A nanobody against a Streptomyces decoyicus tetratricopeptide repeat protein

The nanobody covered a mostly helical surface of a tetratricopeptide repeat protein from Streptomyces decoyicus, where small nonpolar patches lay among acidic side chains and arginines. All structures and binding outcomes here were estimated by computation, and none was measured.

Target sequence: MAASSLDNGSTLSSRHQLGRFLAVAGHAEEALRELRDVISEQEQLHGPDHPRTFDTCYDHACVTGVVCHPRQSRPLLLALERDCRRVLGDEHAQTVRVRERLAAGERPWNASGDE

Starting nanobody, numbered sequentially along the chain: QVQLVESGGGLVQAGGSLRLSCAVSGRTFSNLGMGWFRQAPGKEREFVAGISWIGGTTYVADSAKGRFTISRDNAKNSVYLQMDSLKPEDTALYYCAAFYSVSLRPSRGADEADYWGQGTQVTVSS

Predicted structure:
Amino acid sequence: MAASSLDNGSTLSSRHQLGRFLAVAGHAEEALRELRDVISEQEQLHGPDHPRTFDTCYDHACVTGVVCHPRQSRPLLLALERDCRRVLGDEHAQTVRVRERLAAGERPWNASGDE
Amino acid sequence: QVQLVESGGGLVQAGGSLRLSCAVSGRTFSNLGMGWFRQAPGKEREFVAGISWIGGTTYVADSAKGRFTISRDNAKNSVYLQMDSLKPEDTALYYCAAFYSVSLRPSRGADEADYWGQGTQVTVSS
Repeated sequence: MAASSLDNGSTLSSRHQLGRFLAVAGHAEEALRELRDVISEQEQLHGPDHPRTFDTCYDHACVTGVVCHPRQSRPLLLALERDCRRVLGDEHAQTVRVRERLAAGERPWNASGDE
Repeated sequence: QVQLVESGGGLVQAGGSLRLSCAVSGRTFSNLGMGWFRQAPGKEREFVAGISWIGGTTYVADSAKGRFTISRDNAKNSVYLQMDSLKPEDTALYYCAAFYSVSLRPSRGADEADYWGQGTQVTVSS
């Protein structure tokens, strides 16, 4: 298998961005499906505790709040904050981002970034 | 609210097989990693097998490798543990557990479970 081994990391980054664009375009169900697929492949490629996997999990959790309800995203964000804190540290930018999203509660999330 | 209900336990002869099922209520099954744990009398609860919430990655404890297989059916909101080549040492109360965390490694399953079932007894006679 040549194609998947040559570009797995780059292809996954592009598919992650596709998931974000789908969410912005209002195709939230398609976005969730794409983000889930990317997470699964990232877990196989470099593990569930890799910063790139955490990035995609963050977007998936946020989009889940848009599709379903903010209360559906909260348990995902709580679990992600625990994992980020354990792996990356309490003051790491990714940990802080998740914590700030949790503190924002029902305020709207946007795919271009939280700030 | 998420509720987990185990079934399929029972008495079986050594060398036999059982299939445990865990039915998951609630709309969030697709966002839950699932695991099976067991607890023998007087022992700490231990990880047996886990499956990520997307269903691509499974983990099986060394004591169960080659004998137990975990799977999930998202359409039925269910998780299964196929237990083959059962030994008396497998006698325990088996619990289904659910996780929002992606990390379902053997070393951290129990203390990070978000939901637990009430357990189903498996007894393996010699």

In the starting model, the binder's CDR2 loop rested on target Arg36, Ile39, Ser40 and Glu43, with CDR1 alongside. CDR3 reached the target's nonpolar Pro75 and Leu76, its loop at Pro48 and Asp49, and a charged helical stretch bearing Arg82, Asp83 and Arg86. This design was the initial reference, meaning the best so far, on which each trial was built and against which it was judged.

Trial 1 combined Gly56Ala and Tyr100Leu. Gly56 had grazed target Ser40 and Gln44, while Tyr100 had lain against target Pro75 and Leu76. The variant was predicted to bind more weakly and was dropped. It could not be placed reliably, leaving open whether the smaller leucine or the added alanine methyl mattered.

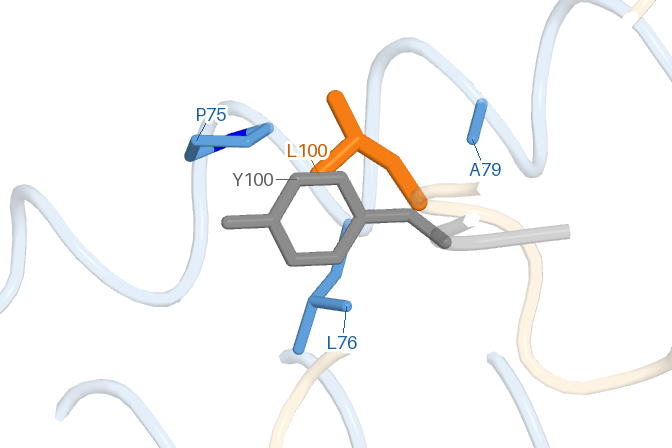
Tyr100Leu, with the old side chain gray, the new one orange, and target Pro75, Leu76 and Ala79 blue. In every panel, a dashed line is a polar contact in that particular model; the text follows the consensus of the predictions, so the two can differ.

Trial 2 made Glu112Gly and Ala113Tyr in CDR3. Glu112 had formed a salt bridge with target Arg86 while sitting near the like charge of Asp83; Ala113 had no consistent contact. The pair was expected to hurt binding and was not kept. No dependable pose emerged, but losing the bridge may have outweighed any relief from repulsion.

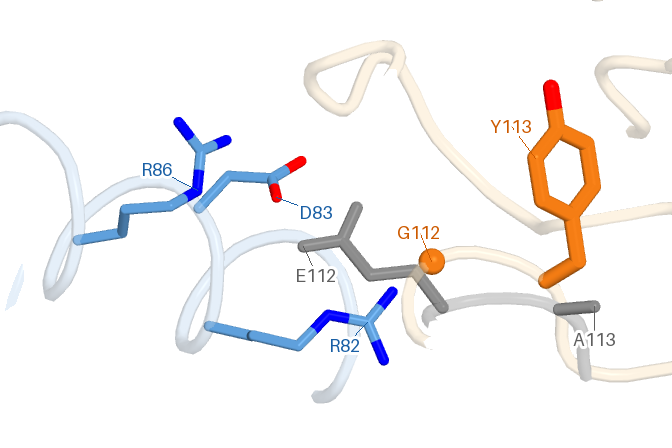
Glu112Gly and Ala113Tyr beside target Arg82, Asp83 and Arg86.

Trial 3 paired Ser52Thr with Tyr100Val, replacing a serine that brushed target Glu43 and the ring over target Pro75 and Leu76. Predicted affinity was lower, and the reference stood. The new contacts were uncertain, though both replacements branch close to the backbone and might have strained their loops.

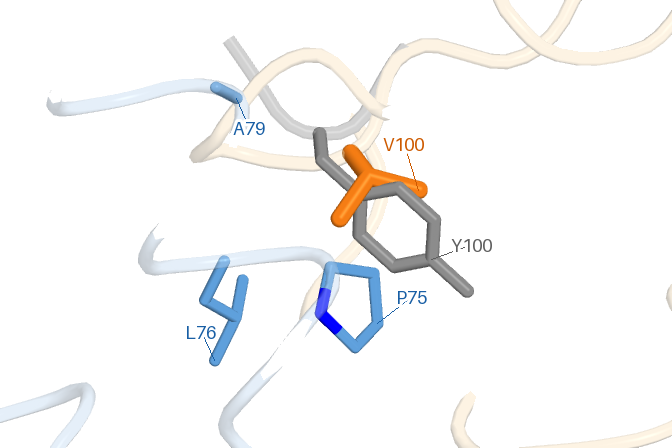
Tyr100Val laid onto the earlier pose, with target Pro75, Leu76 and Ala79.

Trial 4 introduced Ser30Arg and Asn31Arg in CDR1. Ser30 had lightly touched target Arg36, and Asn31 had hydrogen-bonded to it and leaned on target Leu76. The substitutions were predicted to weaken binding and were discarded. The model settled on no clear pose, but two new positive charges near target Arg36 could plausibly have been repelled.

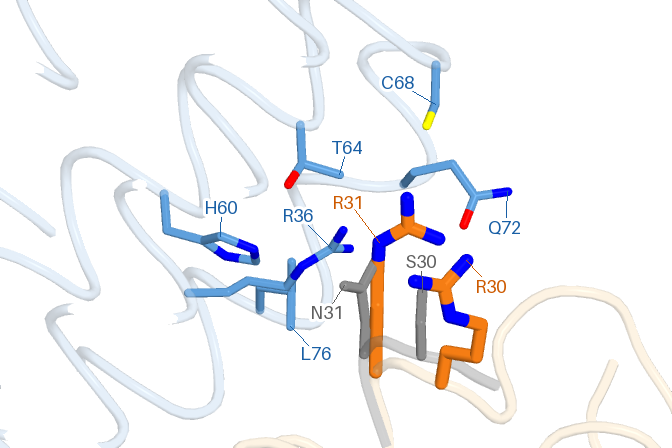
Ser30Arg and Asn31Arg near target Arg36, Gln72 and Leu76.

Trial 5 tested Ser52Gly and Gly56Thr in CDR2, where Ser52 had skimmed target Glu43 and Gly56 target Ser40 and Gln44. Predicted affinity was about the same, so the reference stayed. Thr56 gained a hydrogen bond to target Ser40, while Gly52 made no lasting contact. Binder Trp53 reached target Leu76, but it and binder Ile54 lost target Ile39, so gains and losses may have cancelled.

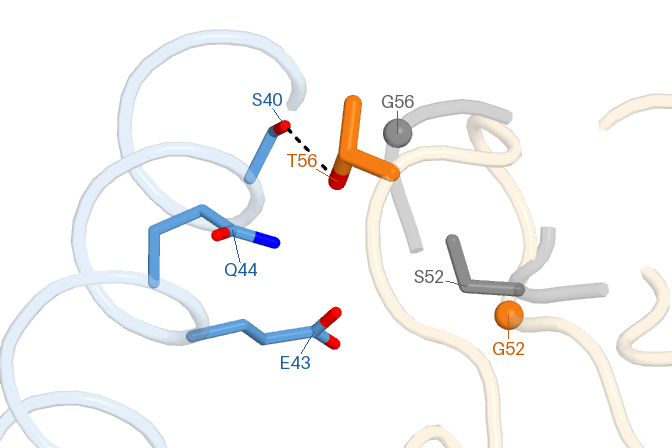
Ser52Gly and Gly56Thr with target Ser40, Glu43 and Gln44.

Trial 6 made Ser52Asn and Trp53Asn. Ser52 had sat at the edge of target Glu43, whereas Trp53 had packed against target Arg36, Ile39 and His60. The change was predicted to diminish binding and was set aside. Although the pose was unresolved, a small amide probably could not cover the surface that the broad indole had.

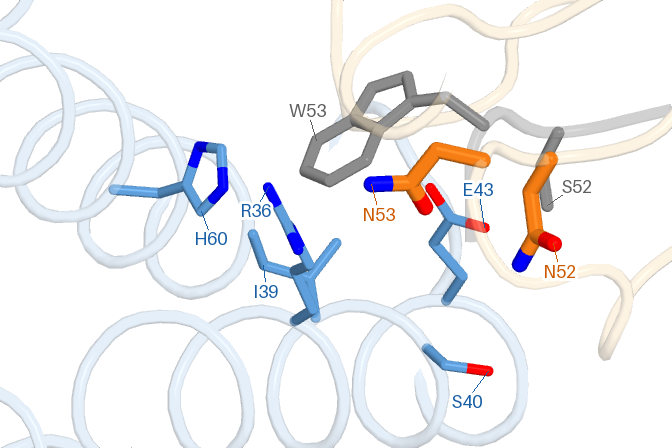
Ser52Asn and Trp53Asn with target Arg36, Ile39, Glu43 and His60.

Trial 7 brought Phe29Tyr into CDR1 and Leu104Phe into CDR3. Neither original residue had touched the target consistently. This variant was predicted to bind more tightly and became the reference. Tyr29 still lacked a stable contact, and Phe104 only grazed target Glu43 and Pro48, but the pose shifted. Binder Ser103 gained a hydrogen bond to target Glu43, and binder Arg105 packed against target Pro48 and bonded to its backbone, while CDR2 lost packing against target Ile39 and His60. The benefit may therefore have been indirect, through a reseating of CDR3.

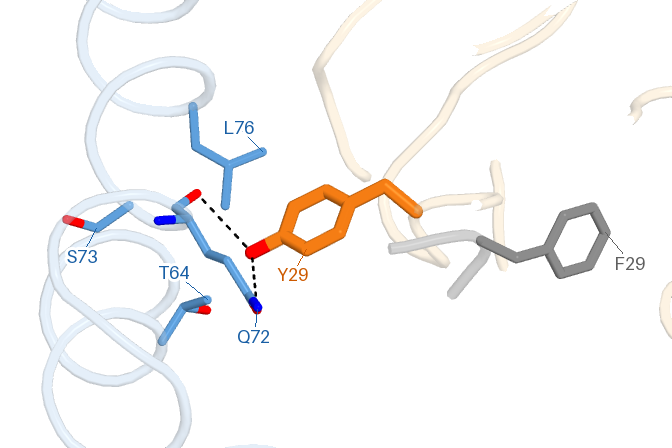
Phe29Tyr with target Thr64, Gln72, Ser73 and Leu76.

Trial 8 combined Asn31Leu and Arg105Lys. Asn31 had rested on target Leu76. Arg105 had bonded to the backbone of target Pro48, packed against Pro48, Phe54 and Asp83, and formed salt bridges with Asp49 and Asp83. Predicted affinity was far lower, and both were rejected. No trustworthy pose remained. Lysine kept the charge, which suggested that charge alone was insufficient, although Leu31 could equally have been responsible.

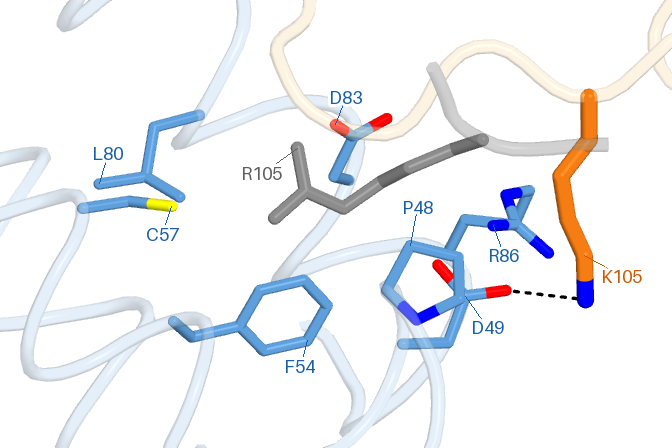
Arg105Lys among target Pro48, Asp49, Phe54 and Asp83.

Trial 9 made Ser107Lys and Asp114Thr. Ser107 had hydrogen-bonded to target Asp49 and Arg86, and Asp114 had formed a salt bridge with target Arg82. The pair was expected to hurt binding greatly, so the reference held. The variant's placement was uncertain, but putting lysine near one arginine and taking an acid from another probably spoiled the charge match.

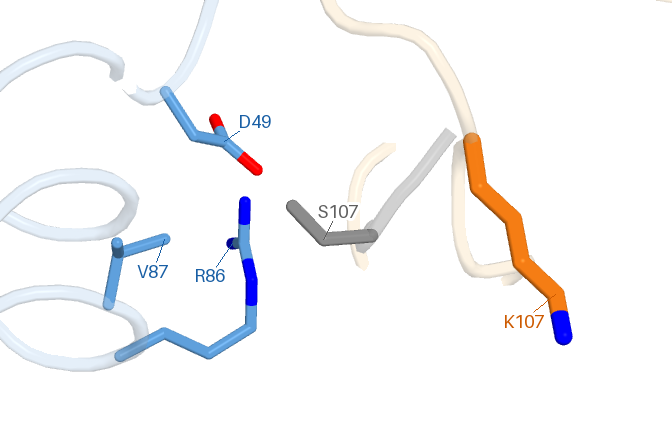
Ser107Lys laid onto the earlier pose, with target Asp49, Arg86 and Val87.

Trial 10 introduced Ile54Asn and Tyr100Asn, whose predecessors had packed against target Arg36 and Pro75, respectively. Together they were predicted to strengthen binding, and both entered the reference. Asn54 hydrogen-bonded to target Ser40, and Asn100 lay against target Pro75 and Leu76. Binder Trp53 also bonded to Ser40, the Gly56 backbone bonded to target Gln44, and Val102 met target Arg36, although Ser52 lost a bond to target Glu43. The smaller polar residues may have let CDR2 settle against the helix's polar side chains.

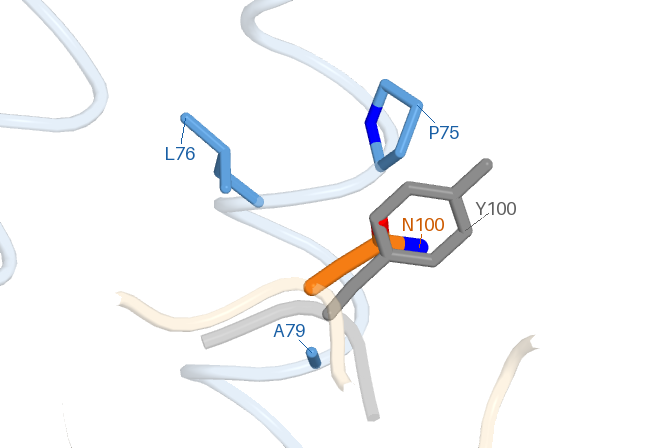
Tyr100Asn beside target Pro75, Leu76 and Ala79.

Trial 11 tested Asn100Asp and Ser103Thr. Asn100 had covered target Pro75 and Leu76, and Ser103 had hydrogen-bonded to target Glu43. Predicted binding was essentially unchanged, and the reference was retained. Asp100 kept the same packing, Thr103 traded the bond for packing against target Glu43 and Pro48, and binder Thr57 and Tyr59 gained contacts with Glu43. These similarly sized replacements seemed to be tolerated as a pair.

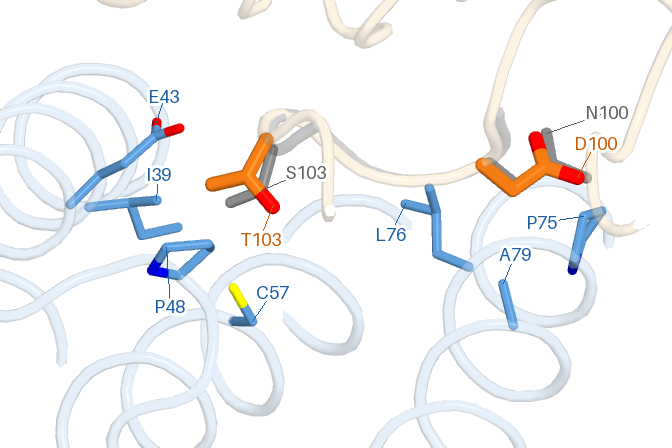
Asn100Asp and Ser103Thr with target Glu43, Pro48, Pro75 and Leu76.

Trial 12 paired Asn31Gln with Trp53Glu. Asn31 by then had no regular contact, while Trp53 lay on target Arg36 and bonded to Ser40. The variant was predicted to bind much more weakly and was dropped. It took a different pose, with Glu53 just reaching target Ser13 and Gln17. An acid might have seemed a natural partner for target Arg36, but this result and trial 6 suggested that the ring's packing mattered more.

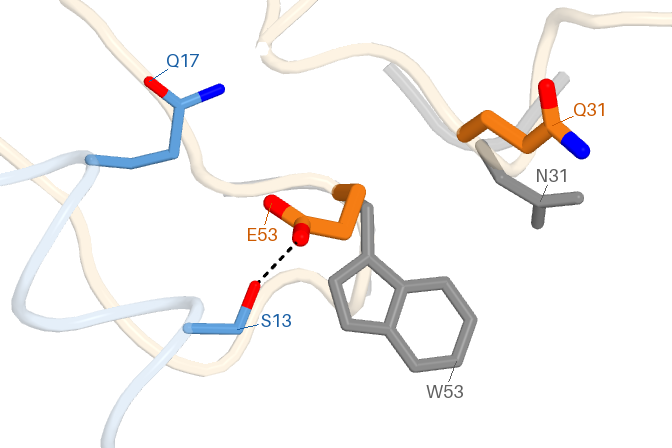
Trp53Glu and Asn31Gln, with the old binder laid onto the new pose near target Ser13 and Gln17.

Trial 13 made Thr28His and Ser103Trp. Thr28 had marginal contact with target Gln72, and Ser103 had its bond to target Glu43. These were predicted to diminish binding sharply and were not kept. No reliable pose was found; tryptophan may have been too bulky for a site that accepted serine and threonine.

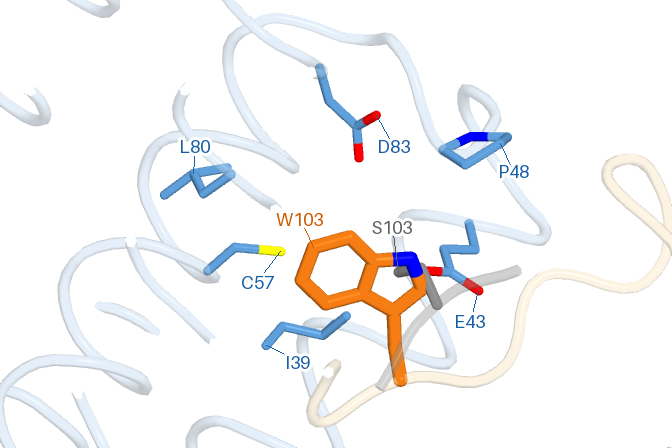
Ser103Trp among target Ile39, Glu43, Pro48 and Cys57.

Trial 14 combined Asn100Tyr and Ser101Arg. Asn100 had sat on target Pro75 and Leu76, with Ser101 brushing Leu76. Predicted affinity was much lower, leaving the reference in place. The contacts could not be established. Since earlier references had accommodated Tyr100, the long, charged arginine was a plausible cause, though the reversion may also have contributed.

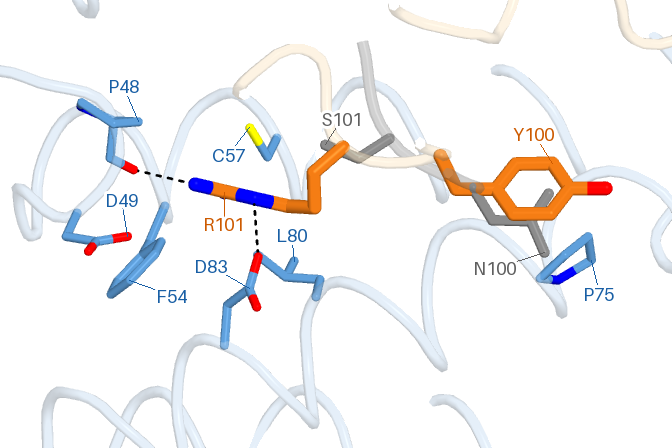
Asn100Tyr and Ser101Arg with target Phe54, Pro75, Leu80 and Asp83.

Trial 15 joined Ser103Thr with Arg105Met. Ser103 had bonded to target Glu43, while Arg105 had lain against target Pro48 and Phe54 and bridged to Asp49 and Asp83. The pair was predicted to boost binding and was carried forward. Thr103 packed against target Glu43 and Pro48, and Met105 against target Pro48, Asp49, Phe54 and Asp83. The backbones of binder Phe104 and Glu112 gained hydrogen bonds to target Glu43 and Arg82, respectively, while Trp53 and Ser107 lost theirs to target Ser40 and Asp49. Methionine may have filled this site without the cost of burying a charge, which lysine would still have paid. Trial 11 hinted that threonine was not the main contributor, but neither substitution was tested alone.

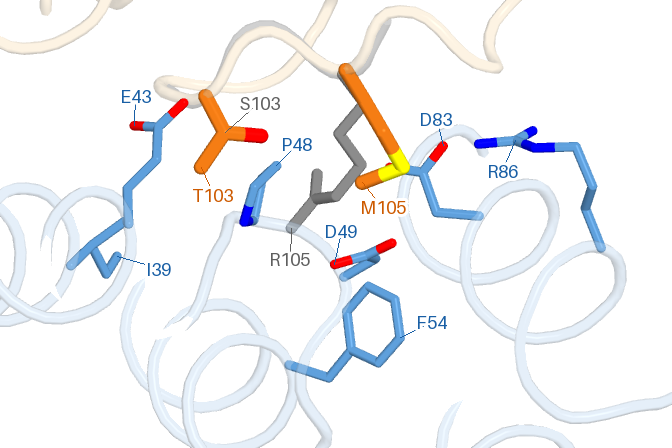
Ser103Thr and Arg105Met with target Glu43, Pro48, Asp49, Phe54 and Asp83.

The best design came from trial 15 and carried Phe29Tyr, Ile54Asn, Tyr100Asn, Ser103Thr, Leu104Phe and Arg105Met. It was predicted to bind far more tightly than the start, with a confidently modelled interface.

Final sequence: QVQLVESGGGLVQAGGSLRLSCAVSGRTYSNLGMGWFRQAPGKEREFVAGISWNGGTTYVADSAKGRFTISRDNAKNSVYLQMDSLKPEDTALYYCAAFNSVTFMPSRGADEADYWGQGTQVTVSS

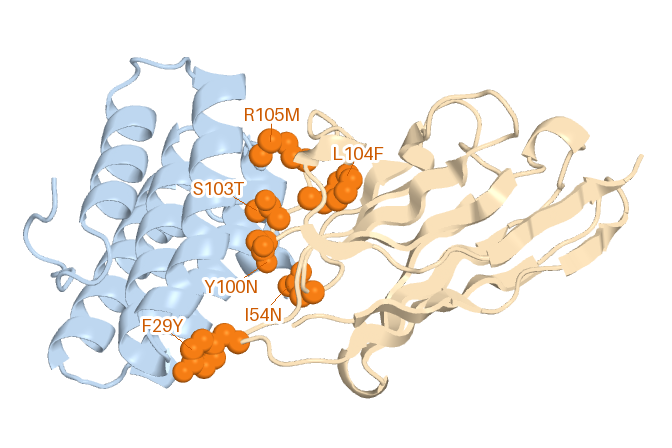
The whole final complex, with the target pale blue, the binder pale orange and side chains that differ from the start as orange spheres.

Because substitutions came in pairs, preferences at single positions remained inferences. In CDR1 and CDR2, the predictions favored a design with Tyr29 against target Val67 and Cys68, a broad aromatic at 53 against target Arg36, and a small polar residue at 54 bonding to target Ser40. In CDR3, they favored asparagine or aspartate at 100 over target Pro75 and Leu76, nonpolar Val102 against target Arg36 and Ile39, a small hydroxyl residue at 103 by target Glu43, and flexible, uncharged methionine at 105 against target Pro48 and Phe54. They also favored keeping the binder's polar network, with Arg108 facing target Asp83, Ser107 and Glu112 facing target Arg86, and Asp114 facing target Arg82. They disfavored variants that removed those binder acids, replaced Trp53 with a smaller polar residue, added positive charge near the target's arginines, or put bulky side chains at binder positions 101 or 103.